# Minibinder variants against an HTH marR-type domain-containing protein

The target is a bacterial HTH marR-type domain-containing protein.

Target sequence: MLESFVGYQIGKSSLSIKLAIKQMFISKGFDITPEQWGVLYTLSKEDGQYQNKLANKLLKQKPNITRLIDILEEKKLLIRKINTEDRRVYKVYLTEKGRKLAEAIYSHIVNFENKLCQELQKEEIVTLGKLLGKLTINS

Starting binder: GKYTKKEGYQILDDFAAEMKRIYGLNLNGSHVNLDELTDDQLDKFMAEALELMAKFVEWLKNQ

Co-folded model of the target and the binder:
């Protein structure tokens, strides 16, 4: 049965989770989207990254990450800084406002994750992550 | 609003039924709760959900 294939199971679970996360962000009145939060969170762990590194970490194509950065800069949640060695190269940094917002939303993400995994034991969560990490599609 | 909550749930249910009919996929729509959304929040959610659903169908077609 096609529906029993792991790739399709992952695809449908991903859709359900993305719909639920979008609903949660909207219901909480957050000023940013889950994708925009992903950029802020990634910078909160390692600030001052090039756009292409952010794109790779977030599995986004270059035009999509550029648009996310433009929106977040307009909202004053991050800034671009010219590389002192090459003015054509830019790193992206969180503002204080961006860092505070990333942190404020994180607690809601933790709560969402807890509800998502409430029927799973901690060992099952760890194993699931490991198994998903072994899957290779469209290298 | 552009949508009522009843219409929102119906659109989600119709999408799940269509995915089962065409692709044999049993979608789980139980994680989305529209009841707490204001009319404006519901409209925003539905716009984003429809876009995400369209991208999912595109992904299925390219498999």
């Amino acid at each position: 049965m096609l529906e029993s294939f792991v790739g399709y199971q992952i695809g449908k679970s991903s859709l359900s989770i993305k719909l639920a996360i979008k609903q949660m962000f909207i219901s909480k009145g957050f000023d940013i989207t889950p994708e925009q939060w992903g950029v802020l969170y990634t910078l909160s762990k390692e600030d001052g990254q090039y756009q292409n590194k952010l794109a790779n970490k977030l599995l986004k194509q270059k035009p999509n990450i550029t648009r996310l950065i433009d929106i977040l800069e307009e909202k004053k949640l991050l800034i671009r800084k010219i590389n002192t060695e090459d003015r054509r190269v830019y790193k992206v940094y969180l503002t204080e406002k961006g860092r505070k917002l990333a942190e404020a939303i994180y607690s809601h993400i933790v709560n969402f994750e807890n509800k998502l995994c409430q029927e799973l034991q901690k060992e099952e969560i760890v194993t699931l992550g490991k198994l998903l990490g072994k899957l290779t599609i469209n290298s | 609003g552009k949508y009522t909550k009843k219409e929102g749930y119906q659109i989600l249910d119709d999408f799940a039924a269509e995915m089962k009919r065409i692709y044999g996929l049993n979608l789980n729509g139980s994680h989305v709760n529209l009841d707490e959304l204001t009319d404006d929040q519901l409209d925003k959610f539905m716009a984003e959900a429809l876009e995400l659903m369209a991208k999912f169908v595109e992904w299925l077609k390219n498999q």

All structures and effects described here are computed predictions, and none has been verified by measurement.

## Leu37Asn

Leu37Asn makes predicted binding worse than in the starting design, which serves as the first reference. The swap turns a hydrophobic side chain in the binder's loop into a small polar amide. Neither design docks reliably, so contacts cannot explain the difference.

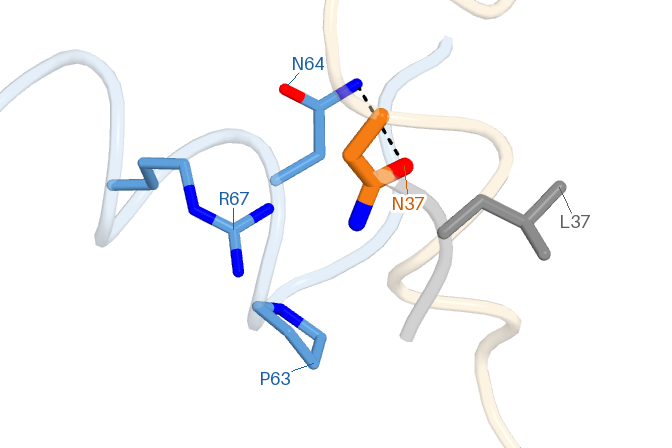
Leu37Asn near target Pro63, Asn64 and Arg67, with the old binder laid onto the new pose, the old side chain gray, the new one orange and target residues blue. Each close-up shows one of several predicted models, with close polar atoms joined by dashes; the text goes by what most predictions agree on, which may be fewer bonds.

## Phe56Met

Consider Phe56Met: it hurts modeled binding. A flexible thioether replaces an aromatic ring in the binder's second helix, but both poses are too uncertain to say what either touches.

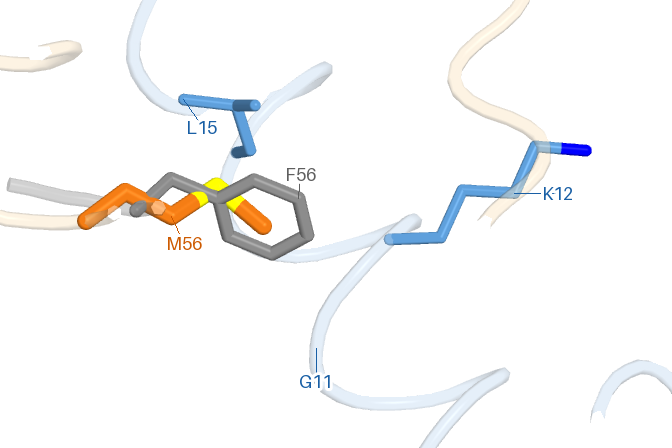
Phe56Met beside target Gly11, Lys12 and Leu15.

## Leu37Gln

Relative to the reference, Leu37Gln reduces predicted binding. Again there is no dependable pose. Both amides fare worse than leucine, which suggests that this loop position prefers a nonpolar side chain.

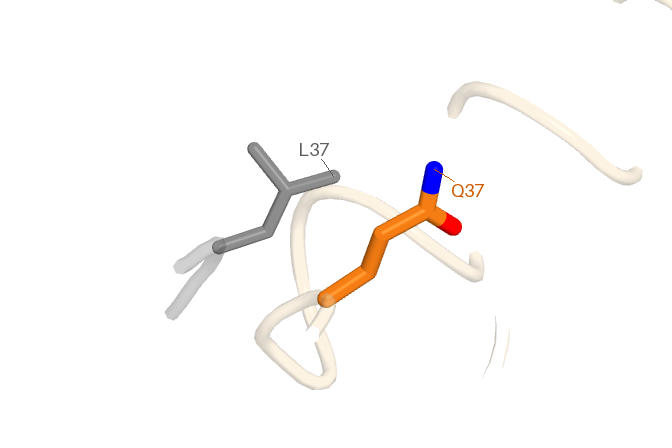
Leu37Gln, with the old binder laid onto the new pose and no target residue close enough to draw.

## Asn26Leu + Leu27Tyr + Gln41Ser

The Asn26Leu + Leu27Tyr + Gln41Ser mutant is expected to bind worse. The binder's loop loses an amide and gains a ring, while a polar side chain in its second helix shortens. Docking remains uncertain, and no swap can be singled out.

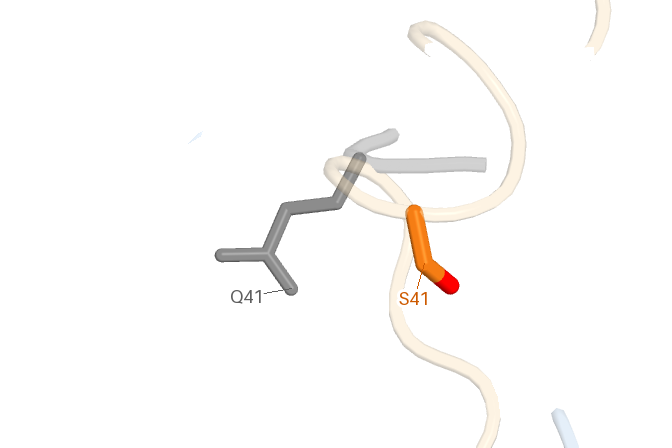
Gln41Ser, with the old binder superposed on the new pose and no target residue in range.

## Phe45Asp

When Phe45Asp is modeled, the complex is destabilized. A small carboxylate replaces a large hydrophobic ring in the binder's second helix. Lost packing is plausible, though no trustworthy pose shows it.

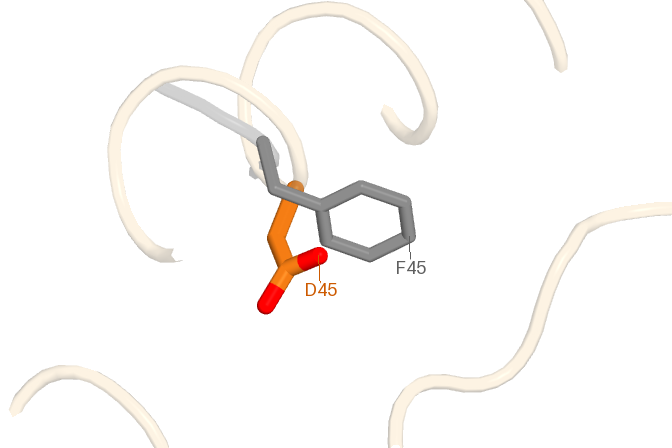
Phe45Asp, with the old binder laid onto the new pose and no target residue nearby.

## Gly29Phe

Gly29Phe makes predicted binding far better. The binder now settles into a defined pose, with its new loop phenylalanine against target Leu15, Ser16 and Leu19. Glycine has no side chain to offer these helical residues, whereas a ring can cover the two leucines and probably anchors the loop. This mutant becomes the reference.

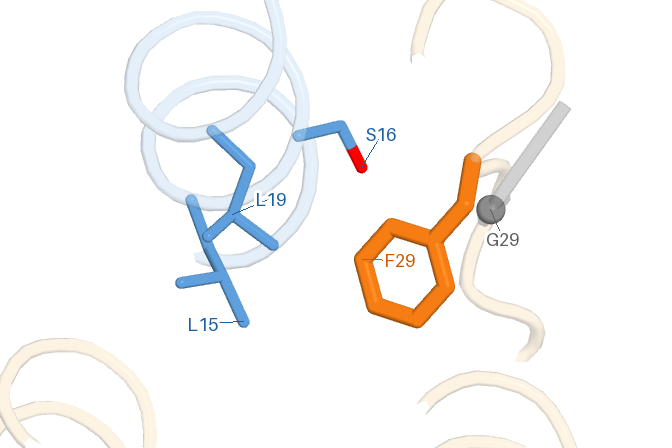
Gly29Phe with target Leu15, Ser16 and Leu19.

## Phe56Leu

Take Phe56Leu: it badly hurts modeled binding. In the reference, binder Phe56 lies against target Gly11, Lys12 and Leu15, while the mutant has no reliable pose. Methionine also fares worse in the starting design, so hydrophobicity alone seems insufficient. A flat ring may fit best over the space left by the target's glycine.

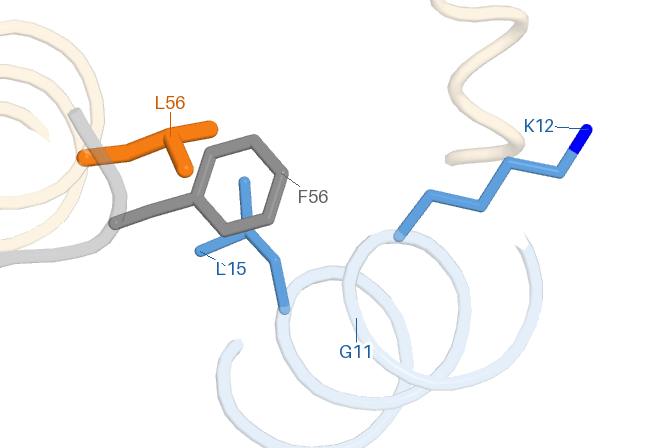
Phe56Leu with target Gly11, Lys12 and Leu15.

## Asn28Leu

Compared with the reference, Asn28Leu sharply reduces predicted binding. Binder Asn28 makes a backbone hydrogen bond with target Ser16, and with leucine the pose becomes uncertain. Such a bond need not depend on the side chain, so asparagine may instead help shape the loop.

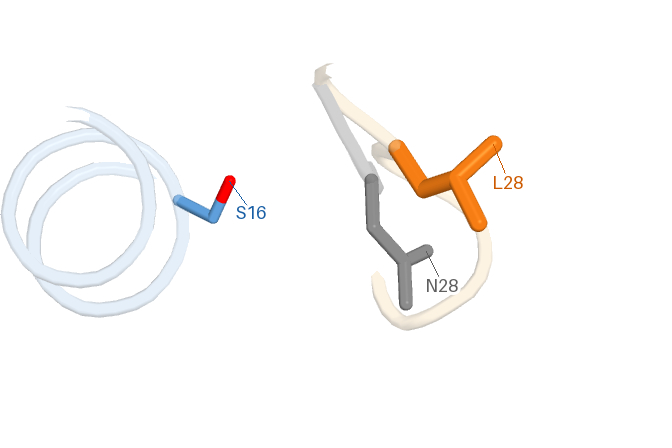
Asn28Leu near target Ser16, with the mutant laid onto the reference pose.

## Leu37Ile

The Leu37Ile mutant is predicted to bind worse. Both side chains touch target Ser27, but packing disappears elsewhere: binder Phe15 loses target Leu15, binder Phe29 loses target Ser16, and binder Val32 loses target Ala20. Branching closer to the backbone may nudge the loop out of its fit.

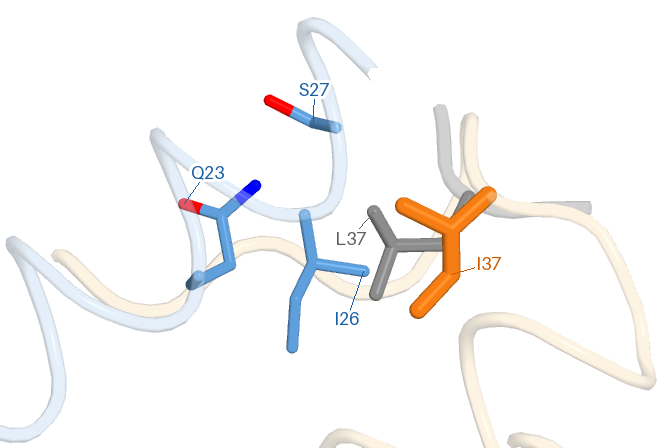
Leu37Ile with target Gln23, Ile26 and Ser27.

## Leu12Met + Leu27Glu + Glu48Arg

When Leu12Met + Leu27Glu + Glu48Arg is modeled, the complex is strongly destabilized and its pose is unclear. In the reference, binder Leu12 in the first helix grazes target Leu19, binder Leu27 rests on target Lys12 and Leu15, and binder Glu48 in the second helix forms a salt bridge with target Lys22. A carboxylate against leucine and an arginine facing lysine could each be costly, but neither is tested alone.

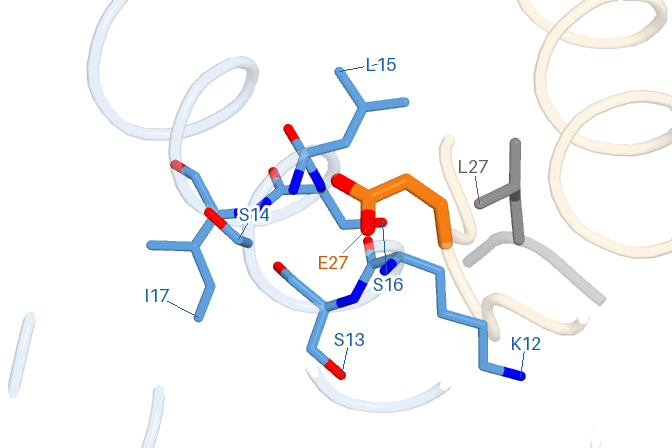
Leu27Glu near target Lys12, Leu15 and Ser16, with the mutant laid onto the reference pose.

## Asn26Trp

Asn26Trp makes predicted binding far worse. Asn26 in the binder's loop has backbone hydrogen bonds with target Glu3 and Lys12, whereas tryptophan only brushes Lys12. The pose shifts, binder Tyr23 leaves target Leu2, and binder Leu27 and Phe29 both leave target Leu15. The indole appears too bulky for this close approach.

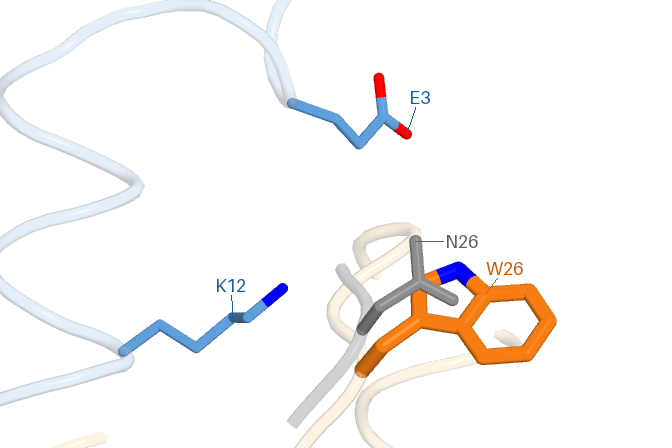
Asn26Trp with target Glu3 and Lys12.

## Gln41Val

Turning to Gln41Val, it greatly hurts computed binding. Binder Gln41 lies against target Ile26 and hydrogen-bonds to its backbone, while the mutant cannot be placed with confidence. Valine is shorter, lacks a hydrogen-bonding side chain and suits helices less well, any of which could contribute.

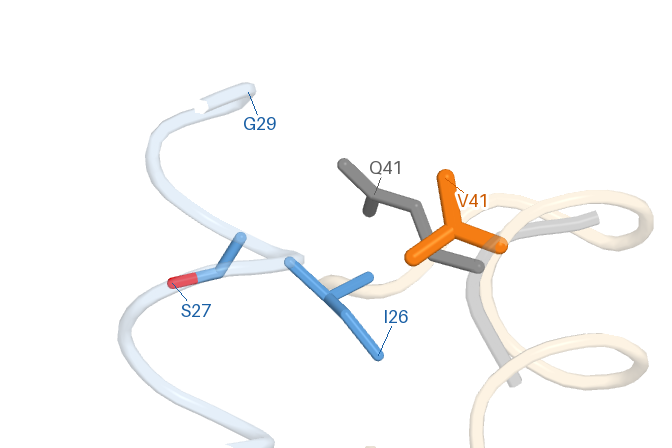
Gln41Val with target Ile26, Ser27 and Gly29.

## Leu25Trp

Against the reference, Leu25Trp reduces predicted binding by a wide margin. Leu25 in the binder's loop makes a hydrophobic contact with target Leu2, and tryptophan leaves the docking unresolved. The site may have no room for the larger side chain.

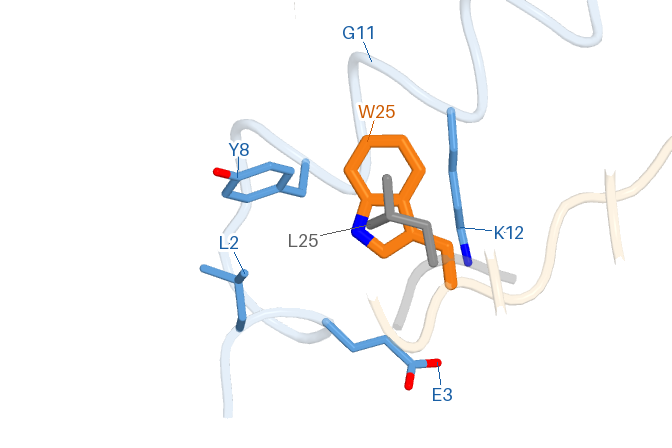
Leu25Trp with target Leu2, Glu3, Tyr8, Gly11 and Lys12.

## Gln41Trp + Phe45Glu + Phe56Gln

The Gln41Trp + Phe45Glu + Phe56Gln mutant is expected to bind far worse, and it has no settled pose. The swaps remove the binder amide bonded to target Ile26, the ring covering target Leu19, Gln23 and Ile26, and the ring over target Gly11, Lys12 and Leu15. Polar replacements probably suit these partly hydrophobic patches poorly, although the individual costs are unknown.

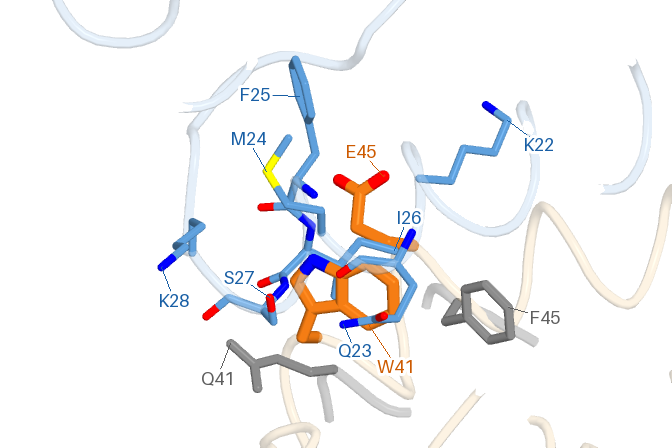
Gln41Trp and Phe45Glu near target Lys22, Gln23, Ile26 and Ser27, with the mutant laid onto the reference pose.

## Glu48Leu + Leu52Glu + Gln63Met

When Glu48Leu + Leu52Glu + Gln63Met is modeled, the complex is stabilized. The salt bridge with target Lys22 moves one helical turn, from binder position 48 to 52, and the new Leu48 packs against that lysine. Binder Glu52 keeps the old leucine's contacts with target Leu19 and Lys22, though not Lys18. At the binder's C-terminus, methionine touches target Tyr8, as glutamine does in the reference.

The arrangement may better match both the charged tip and the hydrocarbon stem of Lys22, but the gain cannot be assigned to one swap. All three carry forward in the new reference.

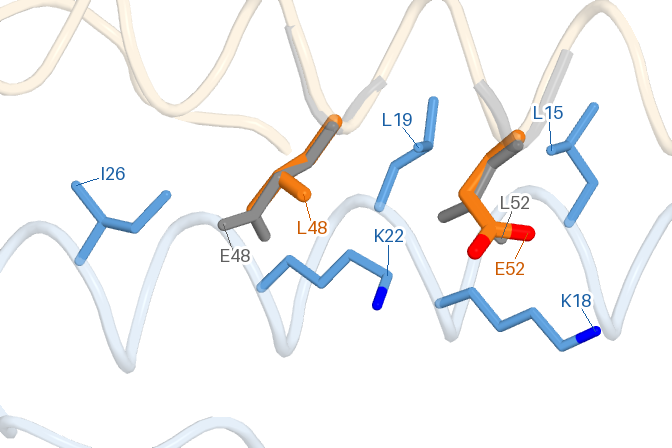
Leu52Glu and Glu48Leu with target Lys18, Leu19 and Lys22.

## His31Met

His31Met makes predicted binding better. The binder's loop histidine only skims target Ala20, Gln23, Lys115 and Gln118, whereas methionine nestles against target Phe112, Lys115 and Leu116. A flexible nonpolar chain likely suits this largely hydrophobic patch.

Elsewhere, binder Asn26 gains a hydrogen bond to target Glu3 and binder Leu37 gains packing with target Gln23 and Ile26, while binder Phe56 loses target Gly11. This mutant becomes the reference.

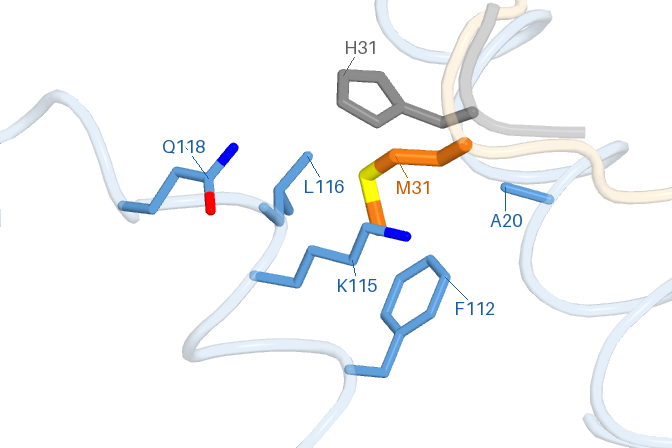
His31Met with target Ala20, Phe112, Lys115, Leu116 and Gln118.

## Asn26Asp + Met31Leu + Val32Ile

As for Asn26Asp + Met31Leu + Val32Ile, it leaves modeled binding about the same. Binder Asp26 keeps the backbone hydrogen bond with target Lys12, but loses the bonds to target Glu3 and brings a like charge near it. Binder Leu31 retains target Phe112 and Leu116 but not Lys115, and binder Ile32 touches target Leu19, Ala20 and Gln23, just as valine does.

Binder Phe56 regains target Gly11, while binder Phe29 loses target Leu15. The swaps may be individually mild or may offset one another, and none is carried forward.

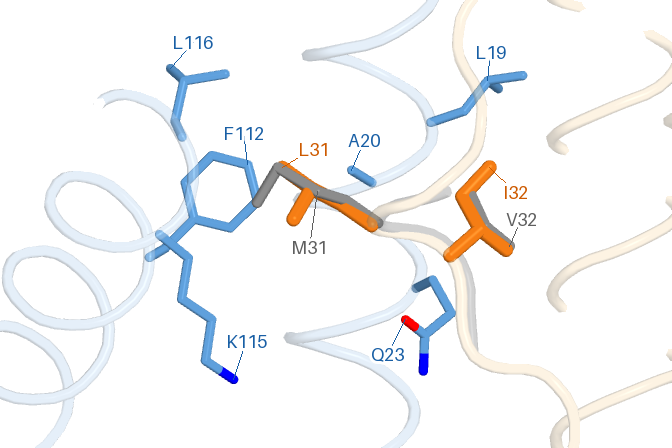
Met31Leu and Val32Ile with target Leu19, Ala20, Gln23, Phe112, Lys115 and Leu116.

## Leu12Ser + Asn33Ser + Phe45Leu

Relative to the reference, Leu12Ser + Asn33Ser + Phe45Leu greatly reduces predicted binding and yields no credible pose. Binder Leu12 hardly reaches target Leu19, though it might support the binder's own fold. Binder Asn33 has a backbone hydrogen bond with target Gln23, and binder Phe45 spans target Leu19, Gln23 and Ile26. Losing that ring is a plausible cause, consistent with Phe45Asp, but it is not isolated here.

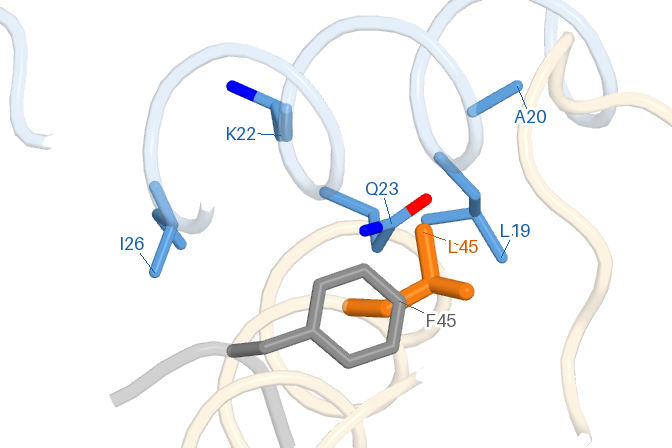
Phe45Leu near target Leu19, Gln23 and Ile26, with the mutant laid onto the reference pose.

## Gly29Phe + His31Met + Glu48Leu + Leu52Glu + Gln63Met

The best design overall carries these five swaps. It has a confidently modeled interface and is predicted to bind far better than the starting design.

Final binder: GKYTKKEGYQILDDFAAEMKRIYGLNLNFSMVNLDELTDDQLDKFMALALEEMAKFVEWLKNM

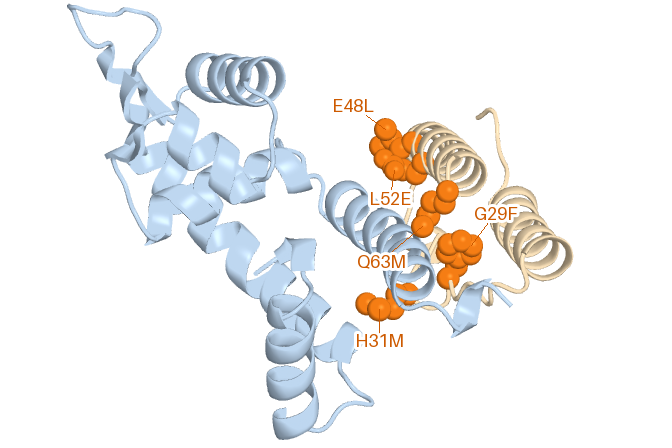
The whole final complex, with the target pale blue, the binder pale orange and side chains that differ from the start as orange spheres.

## What the target wants from a binder

The predictions favor hydrophobic cover along the target helix bearing Leu15, Leu19 and Ile26. Binder Phe29 has the clearest support, joined by the rings of Phe45 and Phe56 and the aliphatic Leu27, Val32 and Leu37. Nearby, binder Leu25 meets target Leu2, a nonpolar side chain at 31 reaches target Phe112 and Leu116, and binder Trp59, Leu60 and Met63 gather at target Tyr8.

The favored polar residues are binder Asn26 and Asn28 in the loop, Gln41 for the backbone of target Ile26, and an acid paired with target Lys22, which is Glu52 in the best design.

The models disfavor tryptophan at binder positions 25 and 26, leucine at 28, amides or isoleucine at 37, and valine at 41. Every mutant that replaces the ring at 45 or 56 is also predicted to bind worse, even when the replacement is hydrophobic.